The target is glutaredoxin from Alphaproteobacteria.

Target sequence: MTDQATLDAIDKAVKSNDVVLFMKGTPTFPQCGFSSVVVQVLDYLGVEYVSTNVLEDQAVREGIKAYSDWPTIPQLYVKGEFVGGCDIVKEMFESGELRDFMKDNGIALEEA

Starting binder sequence: SERVERLRRHLELLLENAPSEEAKREVRAMLEILARAGARKIASIYRKLIRFFKKNPELMKRYFRVFFPNED

Structure prediction before any mutation:
């Protein structure tokens, strides 16, 4: 079983911030290509977000997978809702759906 | 497009292996969306797949990497 204190902390983080990214590495220094793709997409759209480097916290790394019922990193959350990882974020970006999704949720975007 | 064709093939594989009429109906609905809307709804279909797999964990075990190969 995953530690309940960790799950509660994750829940608080995703609900307290408009956009949350769980990733390997940091936005400045991603340590996985899949995490890098999500960072690049968010940077292109000019989305403000907070990030957590799961490589620095093994409890969070395991906890986020249990929290979402999703087995992989990265994981993007918007307004407390799990959006997806690299594949879904990339597809939403390429189709224009990510831009629309962010706007529908009141997330400020910078013009590209 | 290659993205539409790939998703269509993968959904057809999932349909062939869905164990219940409820699961088959959901996969057919995703195929219908893809046929009507093409690439514009690919991400919407992937997000429906997240919910579908949560309801069908045995199918998730077998087919997750087919749909989500770029995950770690």
């Amino acid at each position: 079983m995953t530690d309940q204190a960790t799950l509660d902390a994750i829940d608080k983080a995703v609900k307290s911030n408009d956009v949350v990214l769980f990733m390997k590495g940091t936005p400045t220094f991603p340590q996985c290509g899949f995490s890098s793709v999500v960072v690049q997409v968010l940077d292109y759209l000019g989305v403000e977000y907070v990030s957590t480097n799961v490589l620095e916290d093994q409890a969070v790394r395991e906890g986020i997978k249990a929290y979402s019922d999703w087995p992989t990193i990265p994981q993007l959350y918007v307004k407390g809702e799990f959006v997806g990882g690299c594949d879904i974020v990339k597809e939403m970006f390429e189709s224009g759906e990510l831009r629309d999704f962010m706007k529908d949720n009141g997330i400020a975007l910078e013009e590209a | 497009s290659e993205r539409v064709e790939r998703l269509r093939r993968h959904l057809e594989l999932l349909l062939e292996n869905a164990p219940s009429e409820e699961a088959k109906r959901e996969v057919r609905a995703m195929l219908e969306i893809l046929a009507r809307a093409g690439a514009r709804k690919i991400a919407s279909i992937y997000r429906k797949l997240i919910r579908f797999f949560k309801k069908n964990p045995e199918l998730m075990k077998r087919y997750f990497r087919v749909f989500f190969p770029n995950e770690d």

All structures and binding effects described here were predicted by computation, and none was measured.

## Variant 1: Y46K and F64L

Y46K with F64L greatly improved predicted binding over the starting binder, and this variant became the working design. In binder helix 3, Tyr46 had rested against target Ile88 and Glu91, whereas Lys46 formed a salt bridge with target Asp87. In helix 4, Leu64 kept the phenylalanine's contacts with target Trp70 and Pro71 but no longer reached Thr72.

Elsewhere, binder Arg47 and Phe53 gained packing against target Ile88 and Trp70, respectively, while binder Glu71 lost its packing against target Cys86. The new charge pair was a plausible source of the gain, but neither substitution was tested alone.

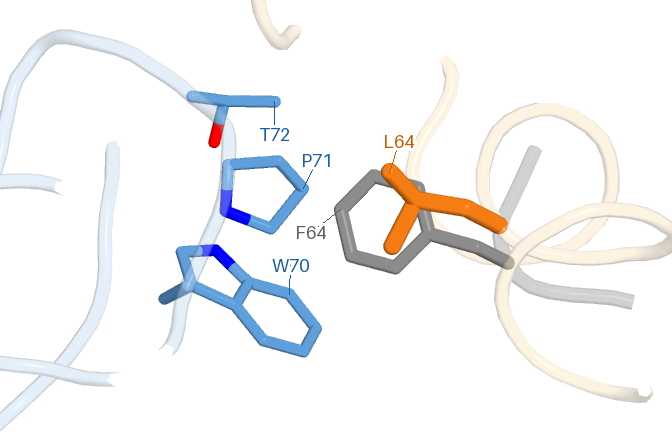
F64L beside target Trp70, Pro71 and Thr72, with the old side chain in gray, the new one in orange and target residues in blue. Each close-up shows one of several predicted models, with close polar atoms joined by dashes; the discussion ignores those that don't recur across predictions.

## Variant 2: R47F and F68R

Predicted binding was greatly reduced by R47F and F68R. In the working design, binder Arg47 lay against target Ile88, and Phe68, in the binder's terminal loop, covered target Trp70, Asp87 and Ile88. The variant could not be placed reliably on the target. Bringing a charge to that largely hydrophobic patch may have been costly, though either substitution could have been responsible.

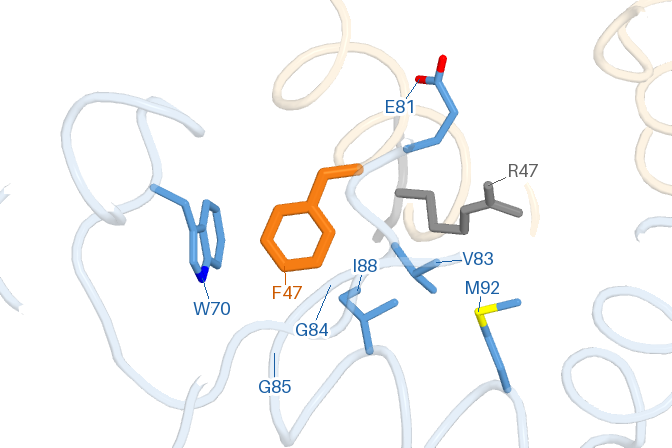
R47F among target residues including Glu81, Val83, Ile88 and Met92.

## Variant 3: R3H and N70V

Combining R3H with N70V sharply reduced predicted binding. Arg3, in binder helix 1, had formed a salt bridge with target Glu91. Loop residue Asn70 of the binder had touched target Phe34 and Cys86 and hydrogen-bonded to Asp87. No dependable complex emerged, but a mostly neutral histidine and a nonpolar valine would be poor replacements in those polar interactions.

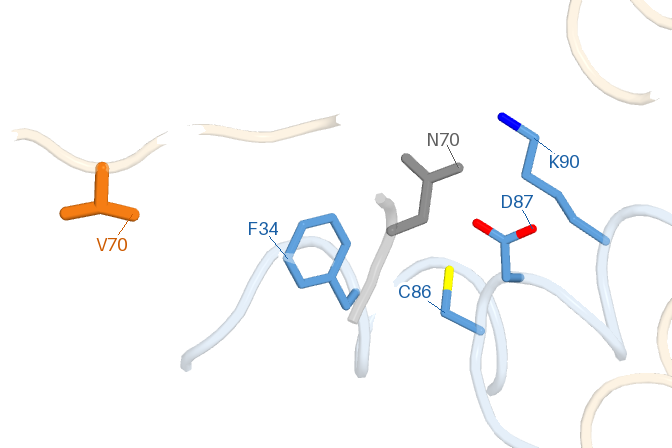
N70V overlaid on the earlier design's pose, near target Phe34, Cys86, Asp87 and Lys90.

## Variant 4: F67K

F67K alone greatly reduced predicted binding. Phe67, in binder helix 4, had only grazed target Asp87, yet the lysine variant had no trustworthy bound arrangement. So slight a contact did not explain the loss; the ring may have supported the binder's own structure.

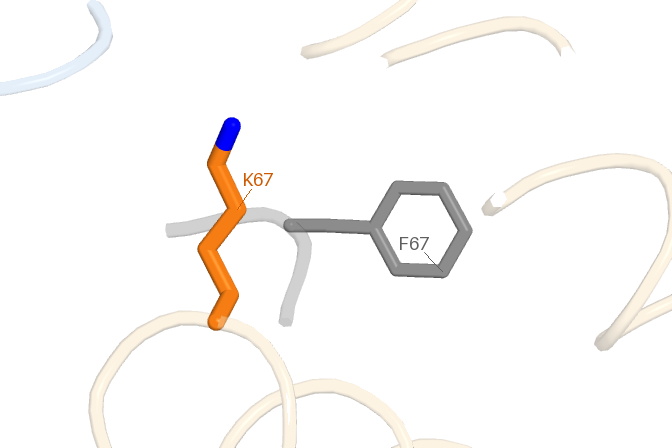
F67K, with no target residue close enough to be drawn.

## Variant 5: E26D and V27A

With E26D and V27A, predicted binding improved, and both entered the working design. These positions in binder helix 2 had no persistent contact with the target before or after, so the interface offered no explanation.

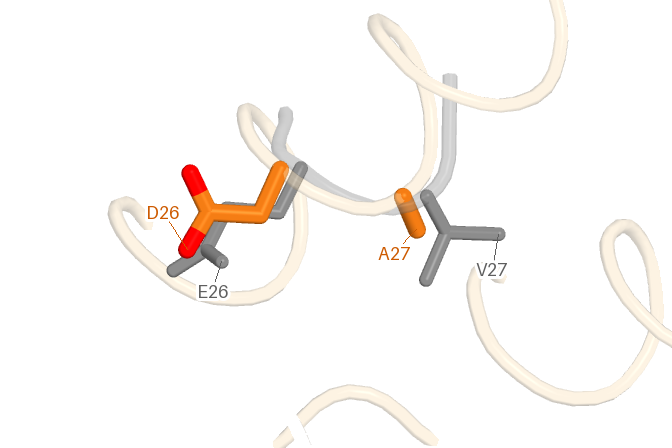
E26D and V27A, with no target residue near enough to appear.

## Variant 6: F53I

A large reduction in predicted binding followed F53I. Phe53, in binder helix 3, had leaned on target Trp70, and with isoleucine the binding mode became uncertain. Hydrophobicity alone was apparently insufficient: a branched side chain probably could not meet the tryptophan as a broad, flat ring did.

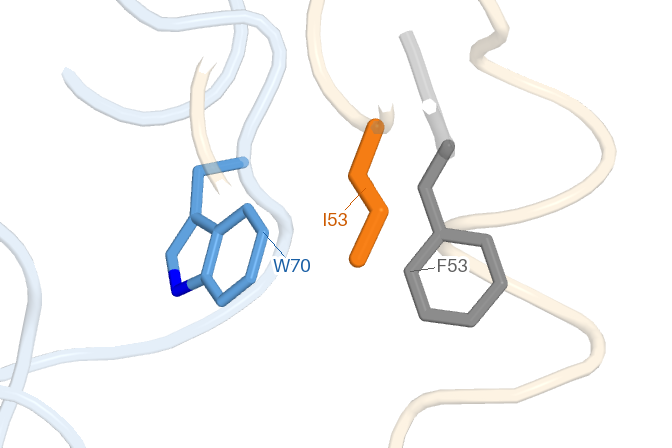
F53I next to target Trp70.

## Variant 7: A43L and F68V

A43L paired with F68V left predicted binding much reduced. Ala43, in binder helix 3, had sat against target Glu91 and Met92, while binder Phe68 spanned target Trp70, Asp87 and Ile88. The new contacts could not be established. Leucine may have crowded the first site, or valine underfilled the second.

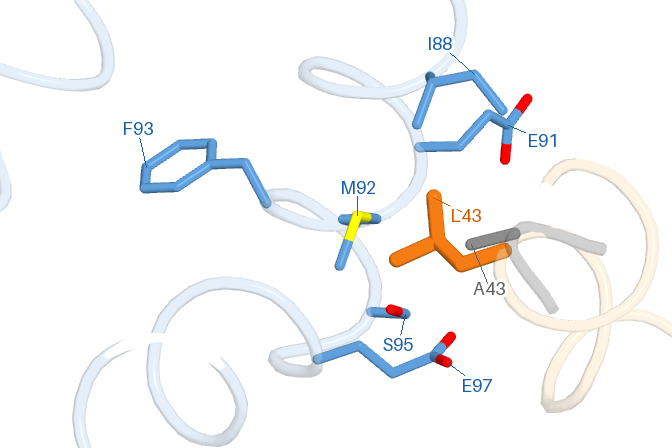
A43L superimposed on the earlier pose, near target Ile88, Glu91, Met92 and Glu97.

## Variant 8: R3E

The charge reversal R3E reduced predicted binding. Binder Arg3's salt bridge with target Glu91 gave way to two neighbouring negative charges, so an attraction was probably exchanged for a repulsion.

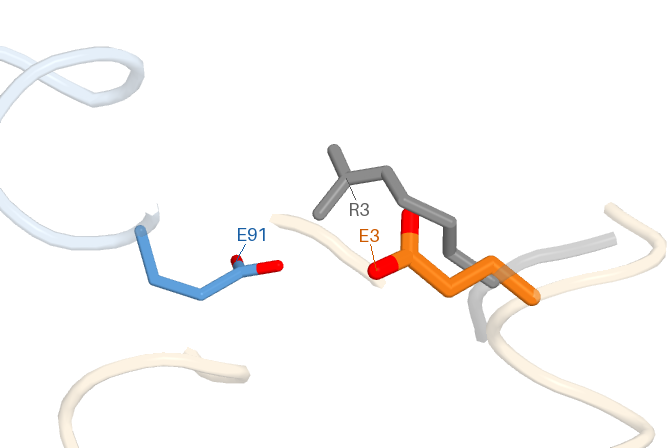
R3E opposite target Glu91.

## Variant 9: F68K

Predicted binding was greatly reduced with F68K. Binder Phe68 had covered target Trp70, Asp87 and Ile88, and the lysine variant found no reliable placement despite the nearby aspartate. This single substitution suggested a need for a large nonpolar surface, consistent with the earlier arginine and valine variants.

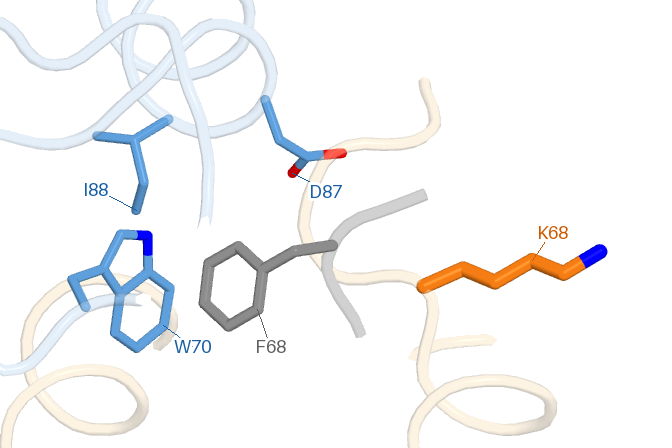
F68K laid onto the earlier pose, beside target Trp70, Asp87 and Ile88.

## Variant 10: I42V and F53N

Together, I42V and F53N reduced predicted binding by a wide margin. In binder helix 3, Ile42 had contacted target Glu91, and Phe53 had met target Trp70. The resulting complex was too uncertain to interpret. Losing the ring could have sufficed, as with F53I, which left the effect of the shorter valine unknown.

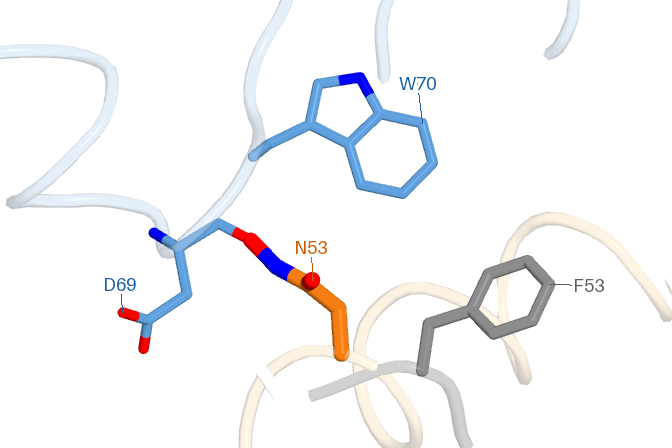
F53N near target Asp69 and Trp70.

## Variant 11: R3Y and A43R

R3Y and A43R greatly reduced predicted binding. Tyrosine removed the charge that had paired binder Arg3 with target Glu91, and arginine added bulk where binder Ala43 had fitted against target Glu91 and Met92. Either could have hurt, and there was no credible bound structure to inspect.

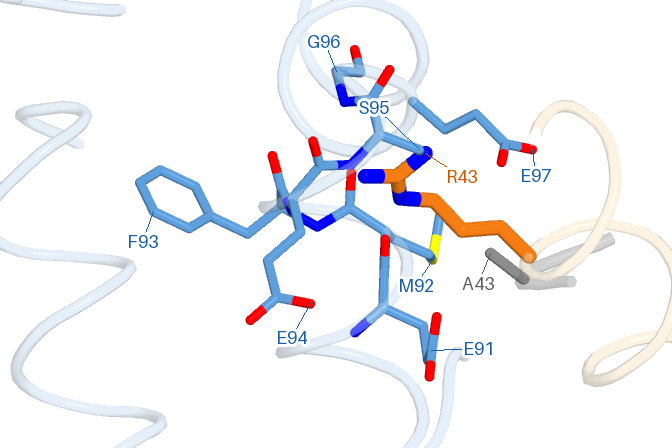
A43R overlaid on the earlier pose, alongside the target stretch from Glu91 to Glu97.

## Variant 12: A43S

With A43S, predicted binding was reduced. Binder Ser43 retained alanine's contacts with target Glu91 and Met92 and added a hydrogen bond to Glu97. That bond may not have repaid the cost of taking a hydroxyl partly out of water.

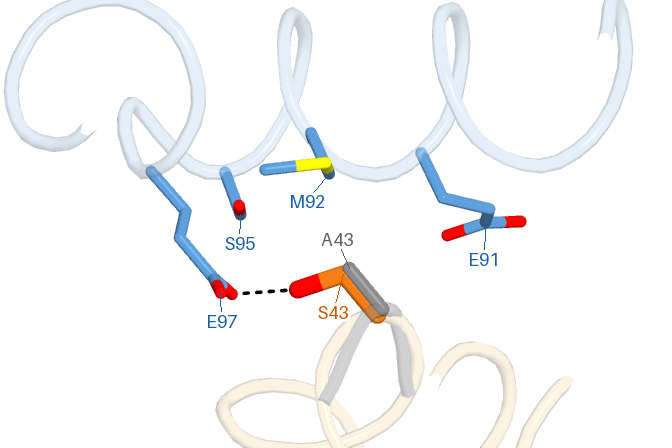
A43S with target Glu91, Met92, Ser95 and Glu97.

## Variant 13: F67L

F67L reduced predicted binding. Like the phenylalanine, binder Leu67 only brushed target Asp87, but binder Asn70 lost its contact with target Cys86. The ring may have helped position the terminal loop, a role that hydrophobic leucine would preserve better than lysine.

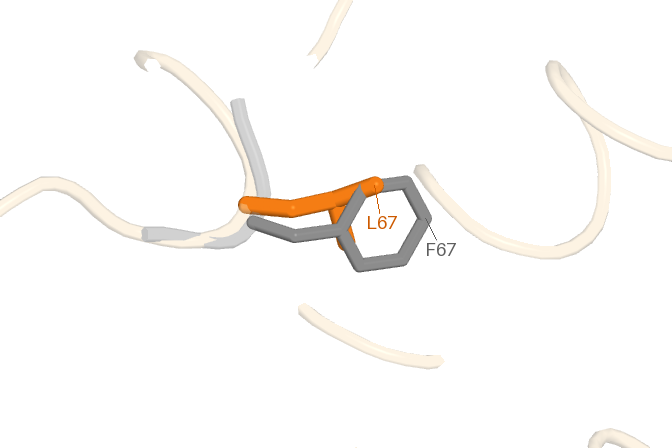
F67L, with no target residue within drawing range.

## Variant 14: I50E and L64H

Predicted binding was severely reduced by I50E with L64H. Ile50, in binder helix 3, had nestled among target Trp70, Phe82 and Ile88, and binder Leu64 had touched target Trp70 and Pro71. The variant's placement was unresolved. Both substitutions brought polarity to hydrophobic contacts, and burying a glutamate was a likely penalty, though it was not isolated.

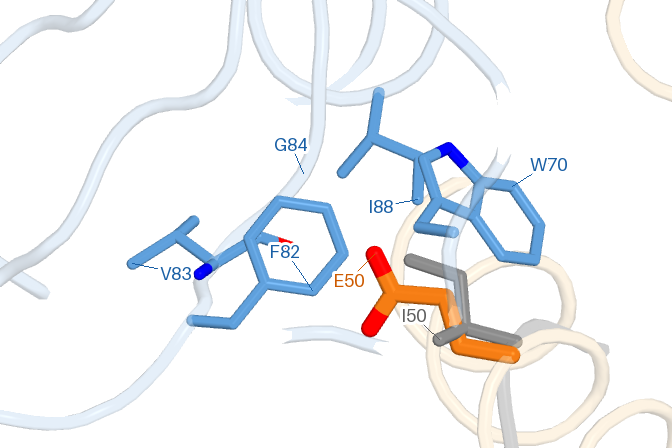
I50E facing target Trp70, Phe82, Val83, Gly84 and Ile88.

## Variant 15: K46R

K46R greatly reduced predicted binding. Binder Arg46 kept the lysine's contact with target Ile88 but lost the salt bridge to Asp87. Binder Glu71 also stopped packing against that aspartate, and their negative charges now lay close together. Lysine's particular geometry may have let it offset this acidic cluster in a way that arginine did not.

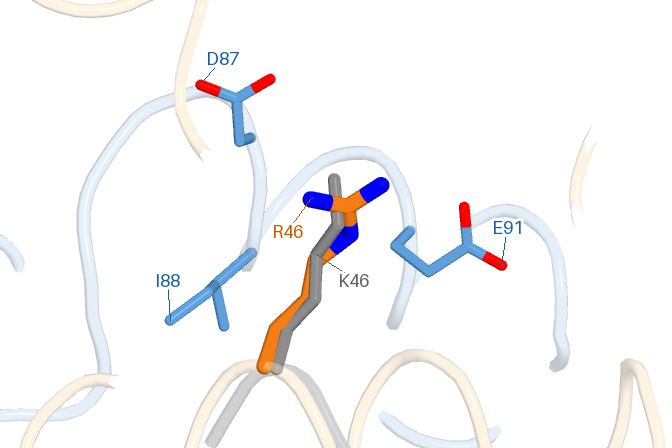
K46R beside target Asp87, Ile88 and Glu91.

## Variant 16: R40E and L64M

The pair R40E and L64M reduced predicted binding. Position 40, in binder helix 3, stayed in marginal contact with target Glu97 but now shared its charge. Binder Met64 kept the contacts with target Trp70 and Pro71 and reached Thr72, as the original phenylalanine had. Repulsion or a poorer fit was possible, but the contacts did not settle the cause.

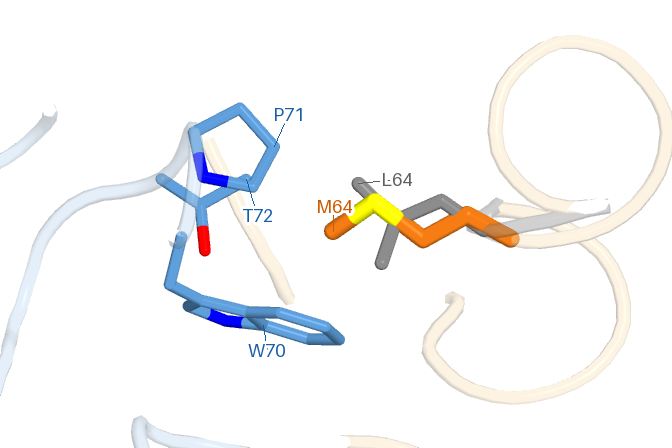
L64M near target Trp70, Pro71 and Thr72.

## Variant 17: I50M

I50M improved predicted binding and was carried into the working design. Binder Met50 met the same target residues as isoleucine, namely Trp70, Phe82 and Ile88, while binder Arg47 gained a hydrogen bond to the backbone of target Val83. The flexible, unbranched methionine may have fitted this hydrophobic patch better and let the helix settle.

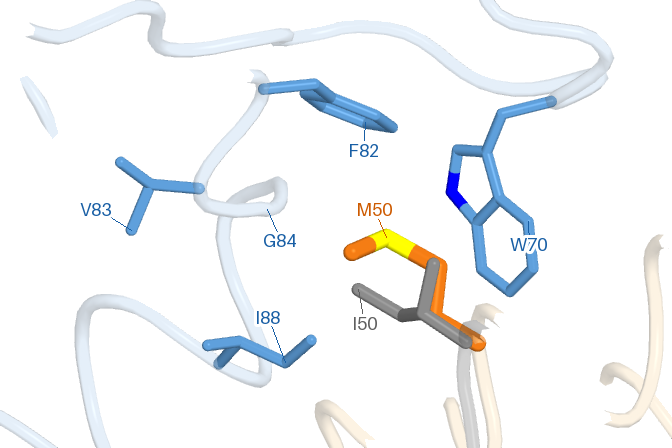
I50M among target Trp70, Phe82, Val83, Gly84 and Ile88.

## Variant 18: K46D and E71L

K46D with E71L brought a large reduction in predicted binding. Binder Lys46 had paired with target Asp87, and Glu71, in the binder's terminal loop, had hydrogen-bonded to target Thr72 and the backbone of Cys86 and Asp87. No reliable complex was obtained. Aspartate would be expected to repel target Asp87, and a leucine side chain could not supply those hydrogen bonds.

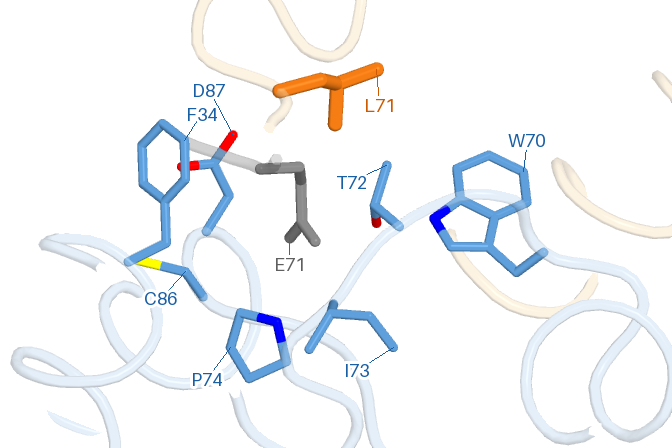
E71L surrounded by target residues including Thr72, Ile73, Cys86 and Asp87.

## Variant 19: E16K and M60R

Predicted binding was reduced by E16K and M60R. Position 16, in binder helix 1, had no lasting target contact in either form. In helix 4, Arg60 kept methionine's contacts with target Trp70 and Pro71 and added a hydrogen bond to the backbone of Asp69.

Around target Asp87, however, binder Lys46 and Glu71 lost packing, Glu71 brought its like charge close, and binder Asn70's backbone hydrogen bonding changed. These shifts may have outweighed the new bond, though they could not be assigned to one substitution.

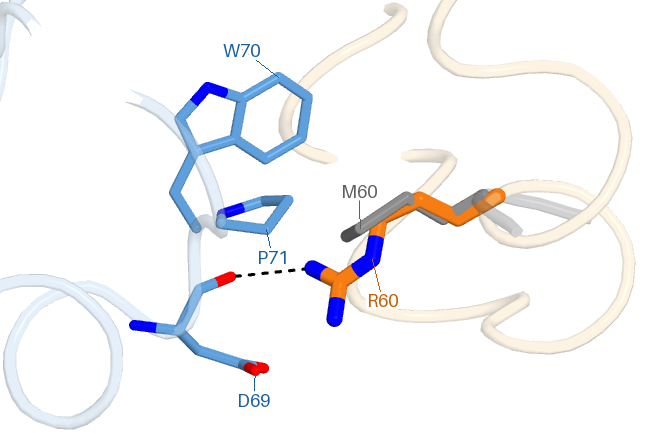
M60R beside target Asp69, Trp70 and Pro71.

## The final design and the target's preferences

The best design was variant 17, carrying E26D, V27A, Y46K, I50M and F64L. Its predicted binding was greatly improved over the start, and its interface was modelled with confidence.

Final binder sequence: SERVERLRRHLELLLENAPSEEAKRDARAMLEILARAGARKIASIKRKLMRFFKKNPELMKRYLRVFFPNED

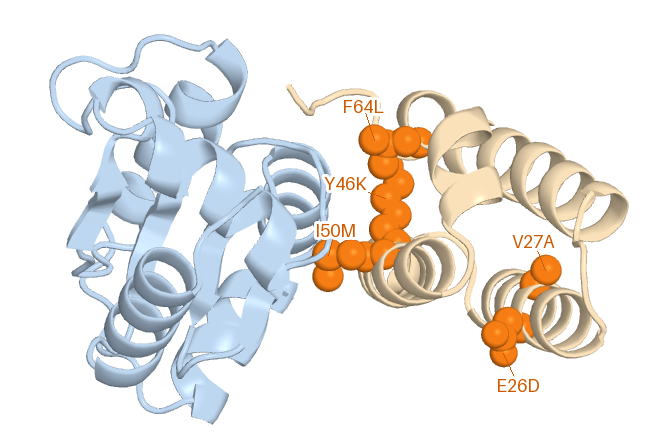
The final complex, with the target in pale blue, the binder in pale orange and side chains that differ from the start as orange spheres.

The predictions favored hydrophobic cover over target Trp70, Pro71, Phe82 and Ile88. On the binder, that meant aromatic rings at 53 and 68, methionine over isoleucine at 50, and nonpolar side chains at 60 and 64, although those last two were only changed alongside other positions. Binder Phe67 was also worth keeping despite its minimal target contact.

Along the target's acidic helix, they favored binder Lys46 for Asp87, Arg3 for Glu91, and a small Ala43 against Glu91 and Met92. In the final model, binder Arg47 also engaged target Glu81 and Val83, and binder Lys54 reached the backbone of target Ser68. The binder's terminal loop supplied further polar anchors: Asn70 and Glu71 hydrogen-bonded around target Asp87, and Asp72, which was never varied, paired with target Lys24.

The predictions argued against charges on the hydrophobic patch, acidic residues facing target Asp87 or Glu91, and polarity or, less certainly, bulk at binder position 43. Even conservative substitutions such as K46R and F53I were strongly disfavored, suggesting that these sites needed a particular shape as well as suitable chemistry.